# Editing a nanobody against barstar

The target is barstar, the inhibitor of the ribonuclease barnase, from Micrococcaceae: MRFVEARDVEAEIEAQCDEAQESGKLPLPVYPEPTKDDLMRAFARRLSFPSYFGRNLDAFADAMRDFTYAMTGPSTIILGEHEDMQGTDTMAAVEEILAETEDQASSVFPLEVVVVRAPRA

The starting binder is a 119-residue nanobody: QVQLVESGGGLVQAGGSLRLSCAASGSLSGILVMGWYRQAPGKQRELVAAISSSGTTGYADSVKGRFTISRDNAKNTVYLQMNSLKPGDTAVYYCNLALLVGGARVNYWGQGTQVTVSS

Here is the predicted structure of the unmutated complex.
Amino acid sequence: MRFVEARDVEAEIEAQCDEAQESGKLPLPVYPEPTKDDLMRAFARRLSFPSYFGRNLDAFADAMRDFTYAMTGPSTIILGEHEDMQGTDTMAAVEEILAETEDQASSVFPLEVVVVRAPRA
Amino acid sequence: QVQLVESGGGLVQAGGSLRLSCAASGSLSGILVMGWYRQAPGKQRELVAAISSSGTTGYADSVKGRFTISRDNAKNTVYLQMNSLKPGDTAVYYCNLALLVGGARVNYWGQGTQVTVSS
Repeated sequence: MRFVEARDVEAEIEAQCDEAQESGKLPLPVYPEPTKDDLMRAFARRLSFPSYFGRNLDAFADAMRDFTYAMTGPSTIILGEHEDMQGTDTMAAVEEILAETEDQASSVFPLEVVVVRAPRA
Repeated sequence: QVQLVESGGGLVQAGGSLRLSCAASGSLSGILVMGWYRQAPGKQRELVAAISSSGTTGYADSVKGRFTISRDNAKNTVYLQMNSLKPGDTAVYYCNLALLVGGARVNYWGQGTQVTVSS
């Protein structure tokens, strides 16, 4: 899992999407508002989670694993990390789940995760 | 709403061949990918081979050149031809079907078929 620092997080997300496309990968940008619920909703929308998705971390881990079973090609998740989420237990848990998902994805349809965040002041 | 029935598993000597079949029935609009996974005791389920709705195929490195996935669209059936079988191929093989239903990704799994490769 790769981390990228940028002063303009939205612009860097766009650049990472362009890199993914140039490399033949499906870009999956996720840039949520700074609540846990908004983070879960943003993933559910972008990755097309089932309607029964419970918006909690255990459900998120299961949904991410199920997403890897439904991949149709190499993909890159680009997560914009909101400043208000930096250093929170929720963001750390999400990033751990994403790292595990990246490792569990098969070489047939590899998954890359890129986290974009502003530099610490 | 979707049923998957695997068949073709069994006991075979090393170097032998088997052909697995997975017949899908039910509400099958929106197919994304069909695939074969396997799970040996004490191990995680792993992708063996997949075929997308466009016909693009992919294989795990451990089976490349030995296994071939194919699909009969008229029968909604996916096949796994397994040649040059090794004892390490021993596992329960599961068929997977991923659909896009109302904008959501949904996975269906078969009950599995045992493949045992004796040395």

The site combines target helix residues, including D66 to A70, with loops around S48, T72 and F109. Numbering runs sequentially along each chain, without an antibody scheme. All structures and binding outcomes here are predicted, not measured. Each mutant is made from and compared with the template, the best design so far.

## G58N

Problem: Binder G58, in CDR2, grazes target V108. What does asparagine do here?

Solution: Predicted affinity decreases sharply. No reliable pose emerges, perhaps because a side chain crowds the target or disturbs a backbone shape that suits glycine.

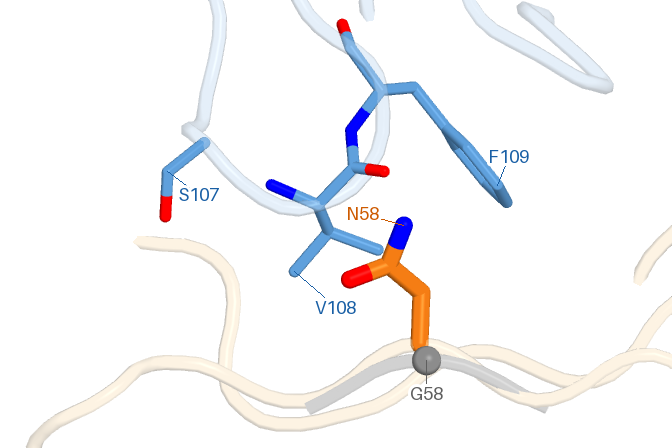
G58N overlaid on the template pose near target V108 and F109, with the old side chain gray, the new orange and target residues blue. These views use one predicted model apiece and draw its polar contacts as dashes; the description keeps to bonds found in a majority of the models.

## L32Q

Problem: Binder L32, in CDR1, rests against target T72. Can polar glutamine take its place?

Solution: The mutant is a much poorer predicted binder, with no dependable pose. Leucine's nonpolar bulk may support the contact or the loop itself.

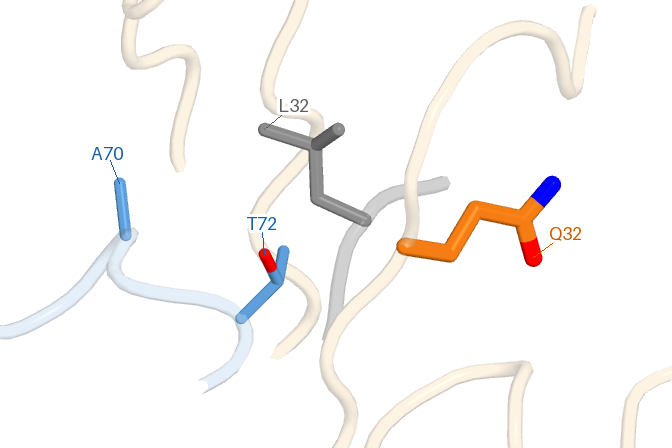
L32Q beside target A70 and T72.

## A104G

Problem: Binder A104, in CDR3, skims target S48, F49 and P50. What follows from removing its methyl group?

Solution: Predicted affinity increases, and this mutant becomes the template. G104 keeps the same faint contacts, while binder G103 loses its backbone hydrogen bond to target S48. The contacts do not explain the gain, though glycine may let the loop settle more comfortably.

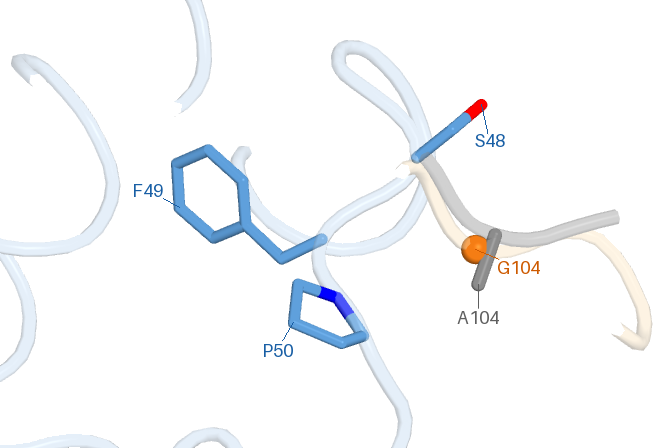
A104G beside target S48, F49 and P50.

## G58T

Problem: Binder G58 lies at the edge of target V108. How does branched threonine fare?

Solution: It ranks far worse and cannot be placed with confidence. As with asparagine, room or backbone freedom may be lacking.

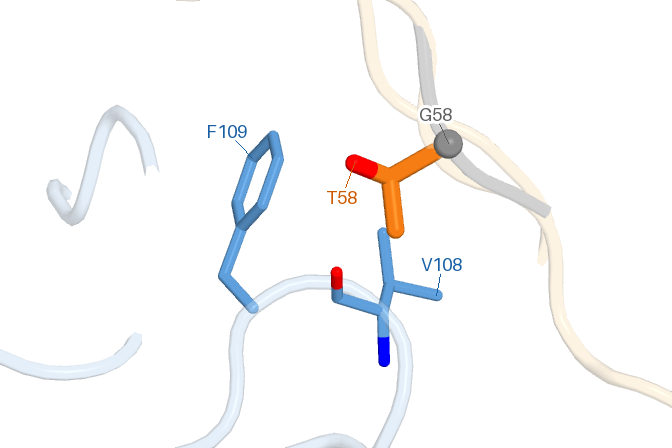
G58T overlaid on the template pose near target V108 and F109.

## A50L

Problem: Binder A50, in CDR2, packs against target F109. What happens with the larger leucine?

Solution: The predicted effect is strongly negative, leaving no credible pose. Leucine generally pairs well with an aromatic ring, but alanine probably already fills this space.

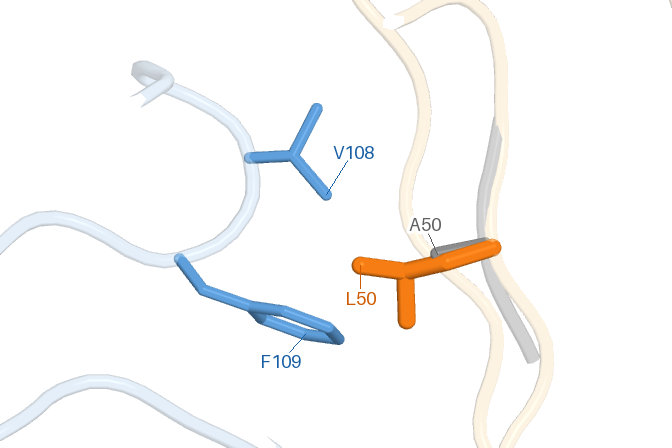
A50L overlaid on the template pose near target V108 and F109.

## R105P

Problem: Binder R105, in CDR3, lies against target S48, F67 and A70. It hydrogen-bonds to the backbones of target L47 and A70 and pairs backbone to backbone with S48. What does proline do?

Solution: Predicted affinity decreases steeply, and the pose becomes uncertain. Proline lacks both arginine's reach and a backbone NH, so it likely cannot maintain this network.

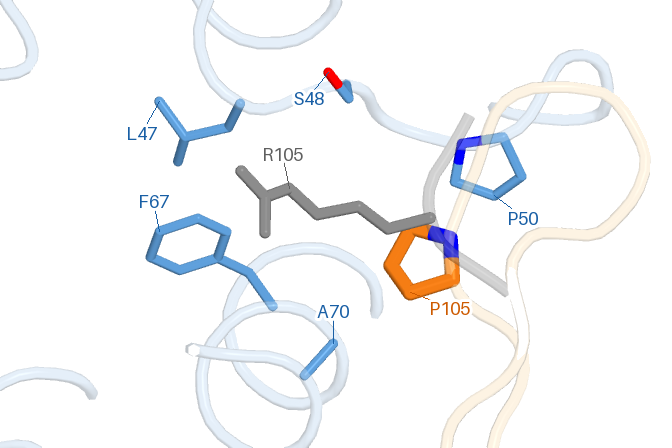
R105P among target L47, S48, P50, F67 and A70.

## G104T

Problem: Binder G104 only brushes target S48, F49 and P50. How does threonine compare?

Solution: This mutant ranks far worse. T104 packs against target F49 and P50, and binder G103 regains its bond to S48, but binder R105 loses its bond to the target A70 backbone. The added bulk may shift the loop unfavorably despite the new contacts.

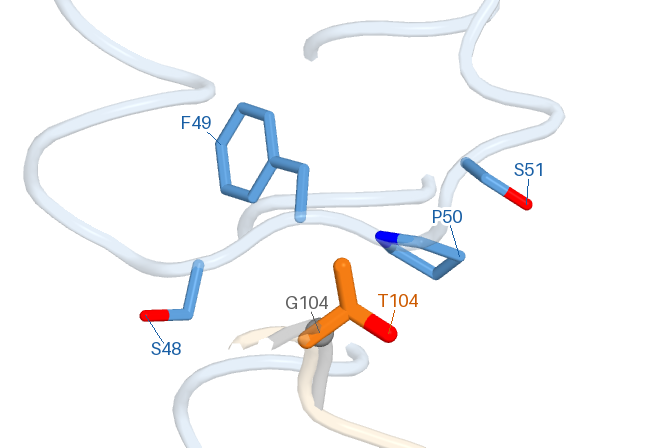
G104T beside target S48, F49, P50 and S51.

## R105F

Problem: Binder R105 both packs against the target and bonds to the backbones of its L47 and A70. Can phenylalanine substitute?

Solution: The mutant is a far poorer predicted binder. F105 keeps the backbone pairing with target S48 and spreads its packing to F49, P50 and D66, but the L47 and A70 bonds vanish. Packing apparently cannot replace arginine's hydrogen-bond donors.

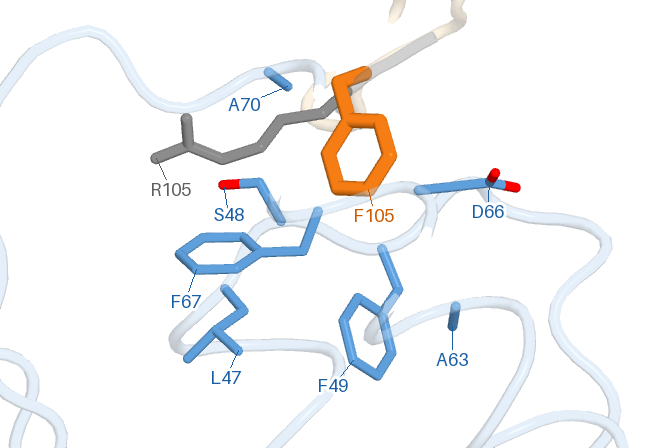
R105F among target L47, S48, F49, A63, D66, F67 and A70.

## G58S

Problem: Binder G58 makes glancing contact with target V108. What about a side chain as small as serine's?

Solution: Predicted affinity again decreases sharply, without a trustworthy pose. That asparagine, threonine and serine fare alike suggests a need for glycine itself.

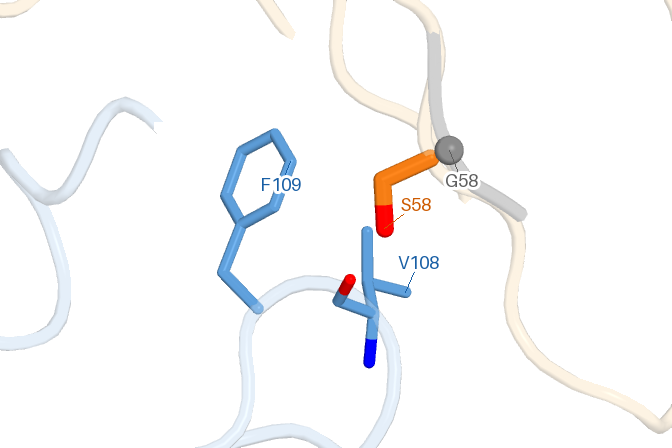
G58S overlaid on the template pose near target V108 and F109.

## L32P

Problem: In this template, binder L32 just grazes target A70 and T72. How does nonpolar, rigid proline fare?

Solution: It ranks far worse and yields no convincing pose. Such light contacts hardly explain this, so leucine may matter mainly for the shape of CDR1.

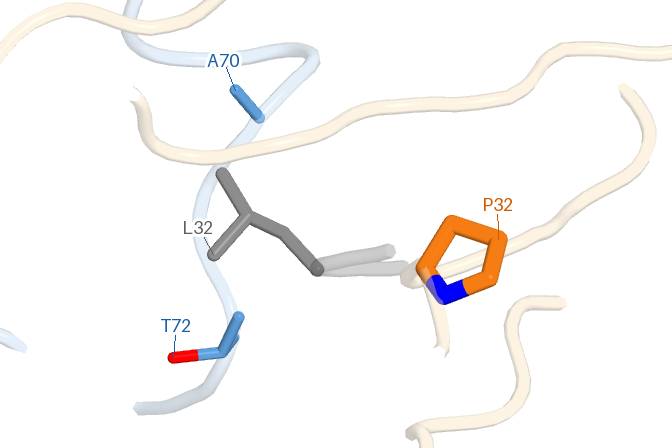
L32P overlaid on the template pose near target A70 and T72.

## G104V

Problem: Binder G104 skims target S48, F49 and P50. What does hydrophobic valine bring?

Solution: The predicted effect is strongly negative, and no reliable pose is found. Valine shares threonine's branching next to the backbone, which this loop seems to tolerate badly.

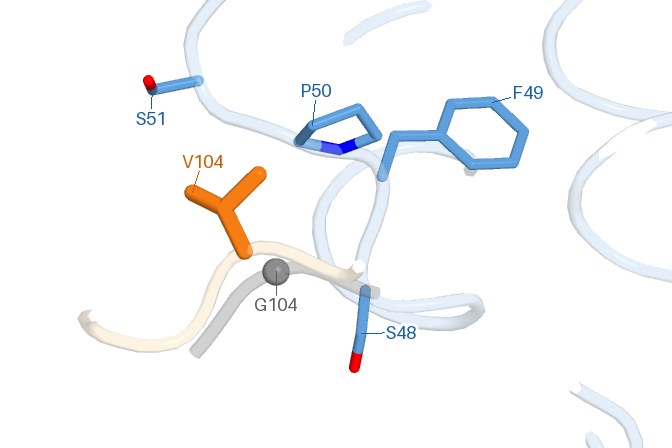
G104V overlaid on the template pose near target S48, F49, P50 and S51.

## V33K

Problem: Binder V33, in CDR1, packs against target A70. What happens with long, charged lysine?

Solution: The mutant is a better predicted binder and becomes the template. K33 hydrogen-bonds to the target Y69 backbone and packs against A70, M71, T72 and F109. Binder Y37 also bonds to that backbone, and binder L47 reaches target F109, although binder R105 loses its bonds to target L47 and A70. Lysine probably suits this spot because its flexible hydrocarbon stem packs while its amine reaches a carbonyl.

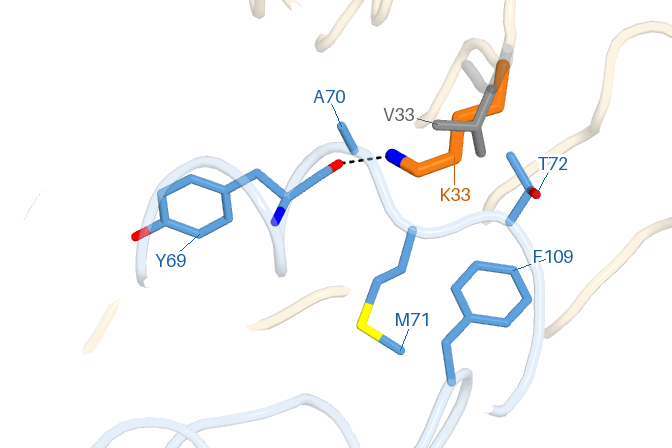
V33K among target Y69, A70, M71, T72 and F109.

## L32D

Problem: Binder L32 lightly touches target A70 and T72. How does negatively charged aspartate compare?

Solution: Predicted affinity decreases greatly. D32 makes the same slight contacts, but neighboring K33 loses its packing against target A70, M71 and F109. Together with glutamine and proline, this suggests that leucine holds CDR1 in position.

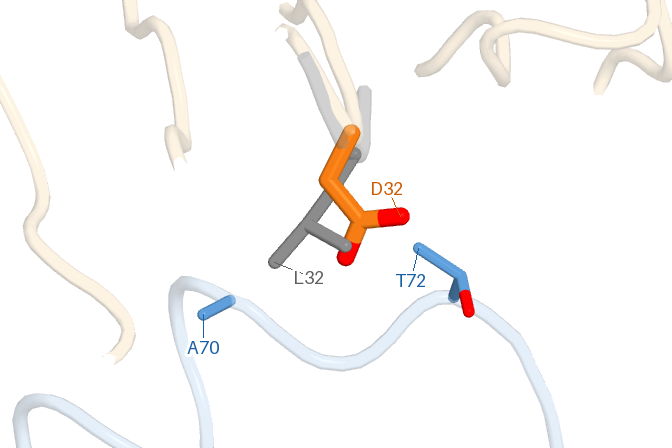
L32D beside target A70 and T72.

## G104D

Problem: Binder G104 sits lightly against target S48, F49 and P50. What does aspartate change?

Solution: The mutant ranks worse, though the drop is milder than those seen with threonine and valine. D104 packs against target P50 and bonds to the S51 backbone, and binder R105 recovers its bond to target L47. These gains do not explain the outcome; glycine's flexibility may be worth more.

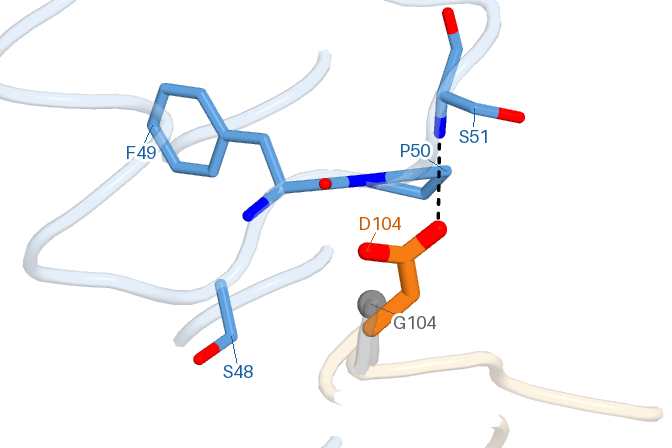
G104D beside target S48, F49, P50 and S51.

## K33Y

Problem: Binder K33 bonds to the target Y69 backbone and packs against A70, M71, T72 and F109. Can tyrosine do the same work?

Solution: It gives a much poorer predicted binder with no dependable pose. A rigid ring may not fit where valine and slender lysine do.

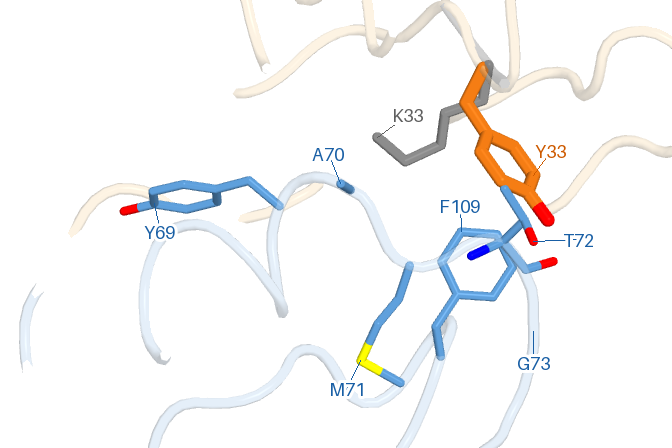
K33Y overlaid on the template pose near target Y69, A70, M71, T72 and F109.

## S52I

Problem: Binder S52, in CDR2, has no lasting target contact. What does isoleucine do here?

Solution: The predicted effect is positive, and the template now carries I52. It packs against target T72 and F109, while binder K33 gives up target M71 and T72. Binder Q44 meets target Q104, and binder R105 regains its bond to target A70. Isoleucine likely covers a nonpolar patch that serine could not reach.

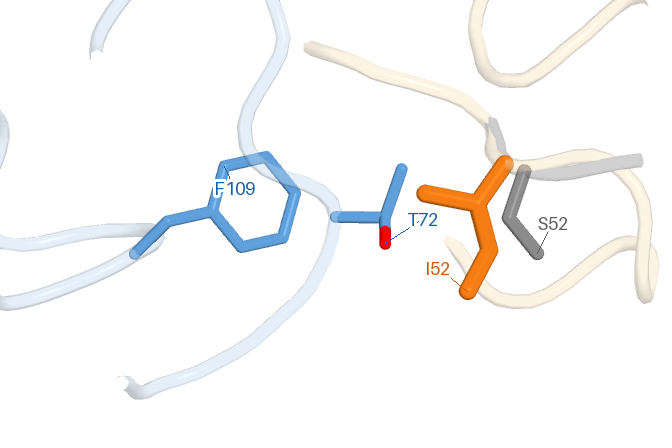
S52I beside target T72 and F109.

## I52R

Problem: Binder I52 rests on target T72 and F109. How does arginine fare?

Solution: Predicted affinity decreases sharply. R52 touches the same residues, but binder K33 loses its packing against target A70. A second positive charge near K33 may be disruptive, and the patch probably prefers a compact hydrophobe.

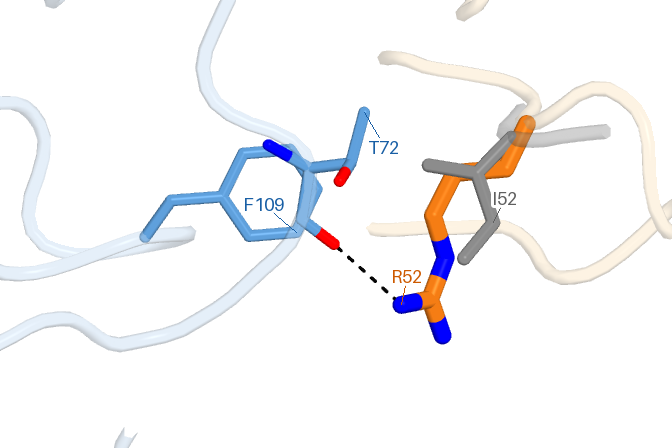
I52R beside target T72 and F109.

## Y59R

Problem: Binder Y59, in CDR2, brushes target V108. What follows from arginine here?

Solution: The mutant ranks about the same, so the template keeps Y59. R59 also only brushes V108, suggesting a peripheral position.

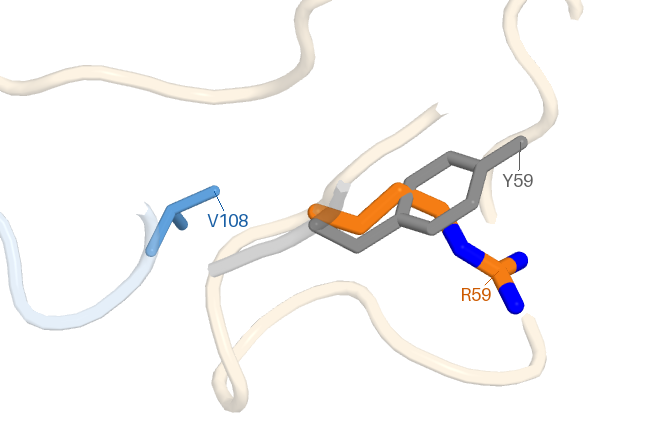
Y59R beside target V108.

## The final design

The best design carries V33K, S52I and A104G. It ranks far better than the start, and its interface is predicted with confidence.

Its sequence is: QVQLVESGGGLVQAGGSLRLSCAASGSLSGILKMGWYRQAPGKQRELVAAIISSGTTGYADSVKGRFTISRDNAKNTVYLQMNSLKPGDTAVYYCNLALLVGGGRVNYWGQGTQVTVSS

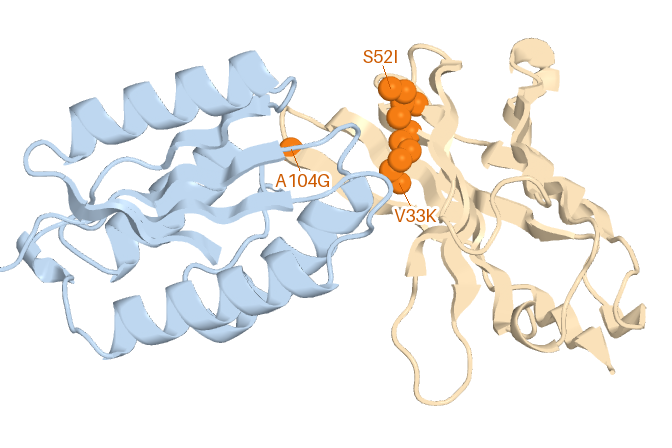
The final complex, with the target pale blue, the binder pale orange and side chains that differ from the start as orange spheres.

## What this target wants

The predictions favor hydrogen bonds to exposed target backbone, surrounded by close-fitting packing. Binder K33 and Y37 bond to target Y69, binder R105 to target S48 and A70, and binder N107 to target D66. Long, flexible hydrogen-bond donors are preferred at binder positions 33 and 105, where the aromatic replacements tried fare poorly.

Around target F109, the predictions favor nonpolar side chains of the appropriate size: small alanine at binder position 50 and isoleucine at 52, alongside binder L47. Binder A98 on target A70, V106 on target P50, W109 on target Y69 and Q44 on target Q104 complete the interface, though no edit tests them.

The predictions also favor keeping binder L32, G58 and G104, which scarcely touch the target and probably preserve loop shape or clearance. They argue against side chains at 58 and 104, extra bulk at 50, arginine at 52 and proline at 32 or 105. Added contacts alone do not ensure higher predicted affinity.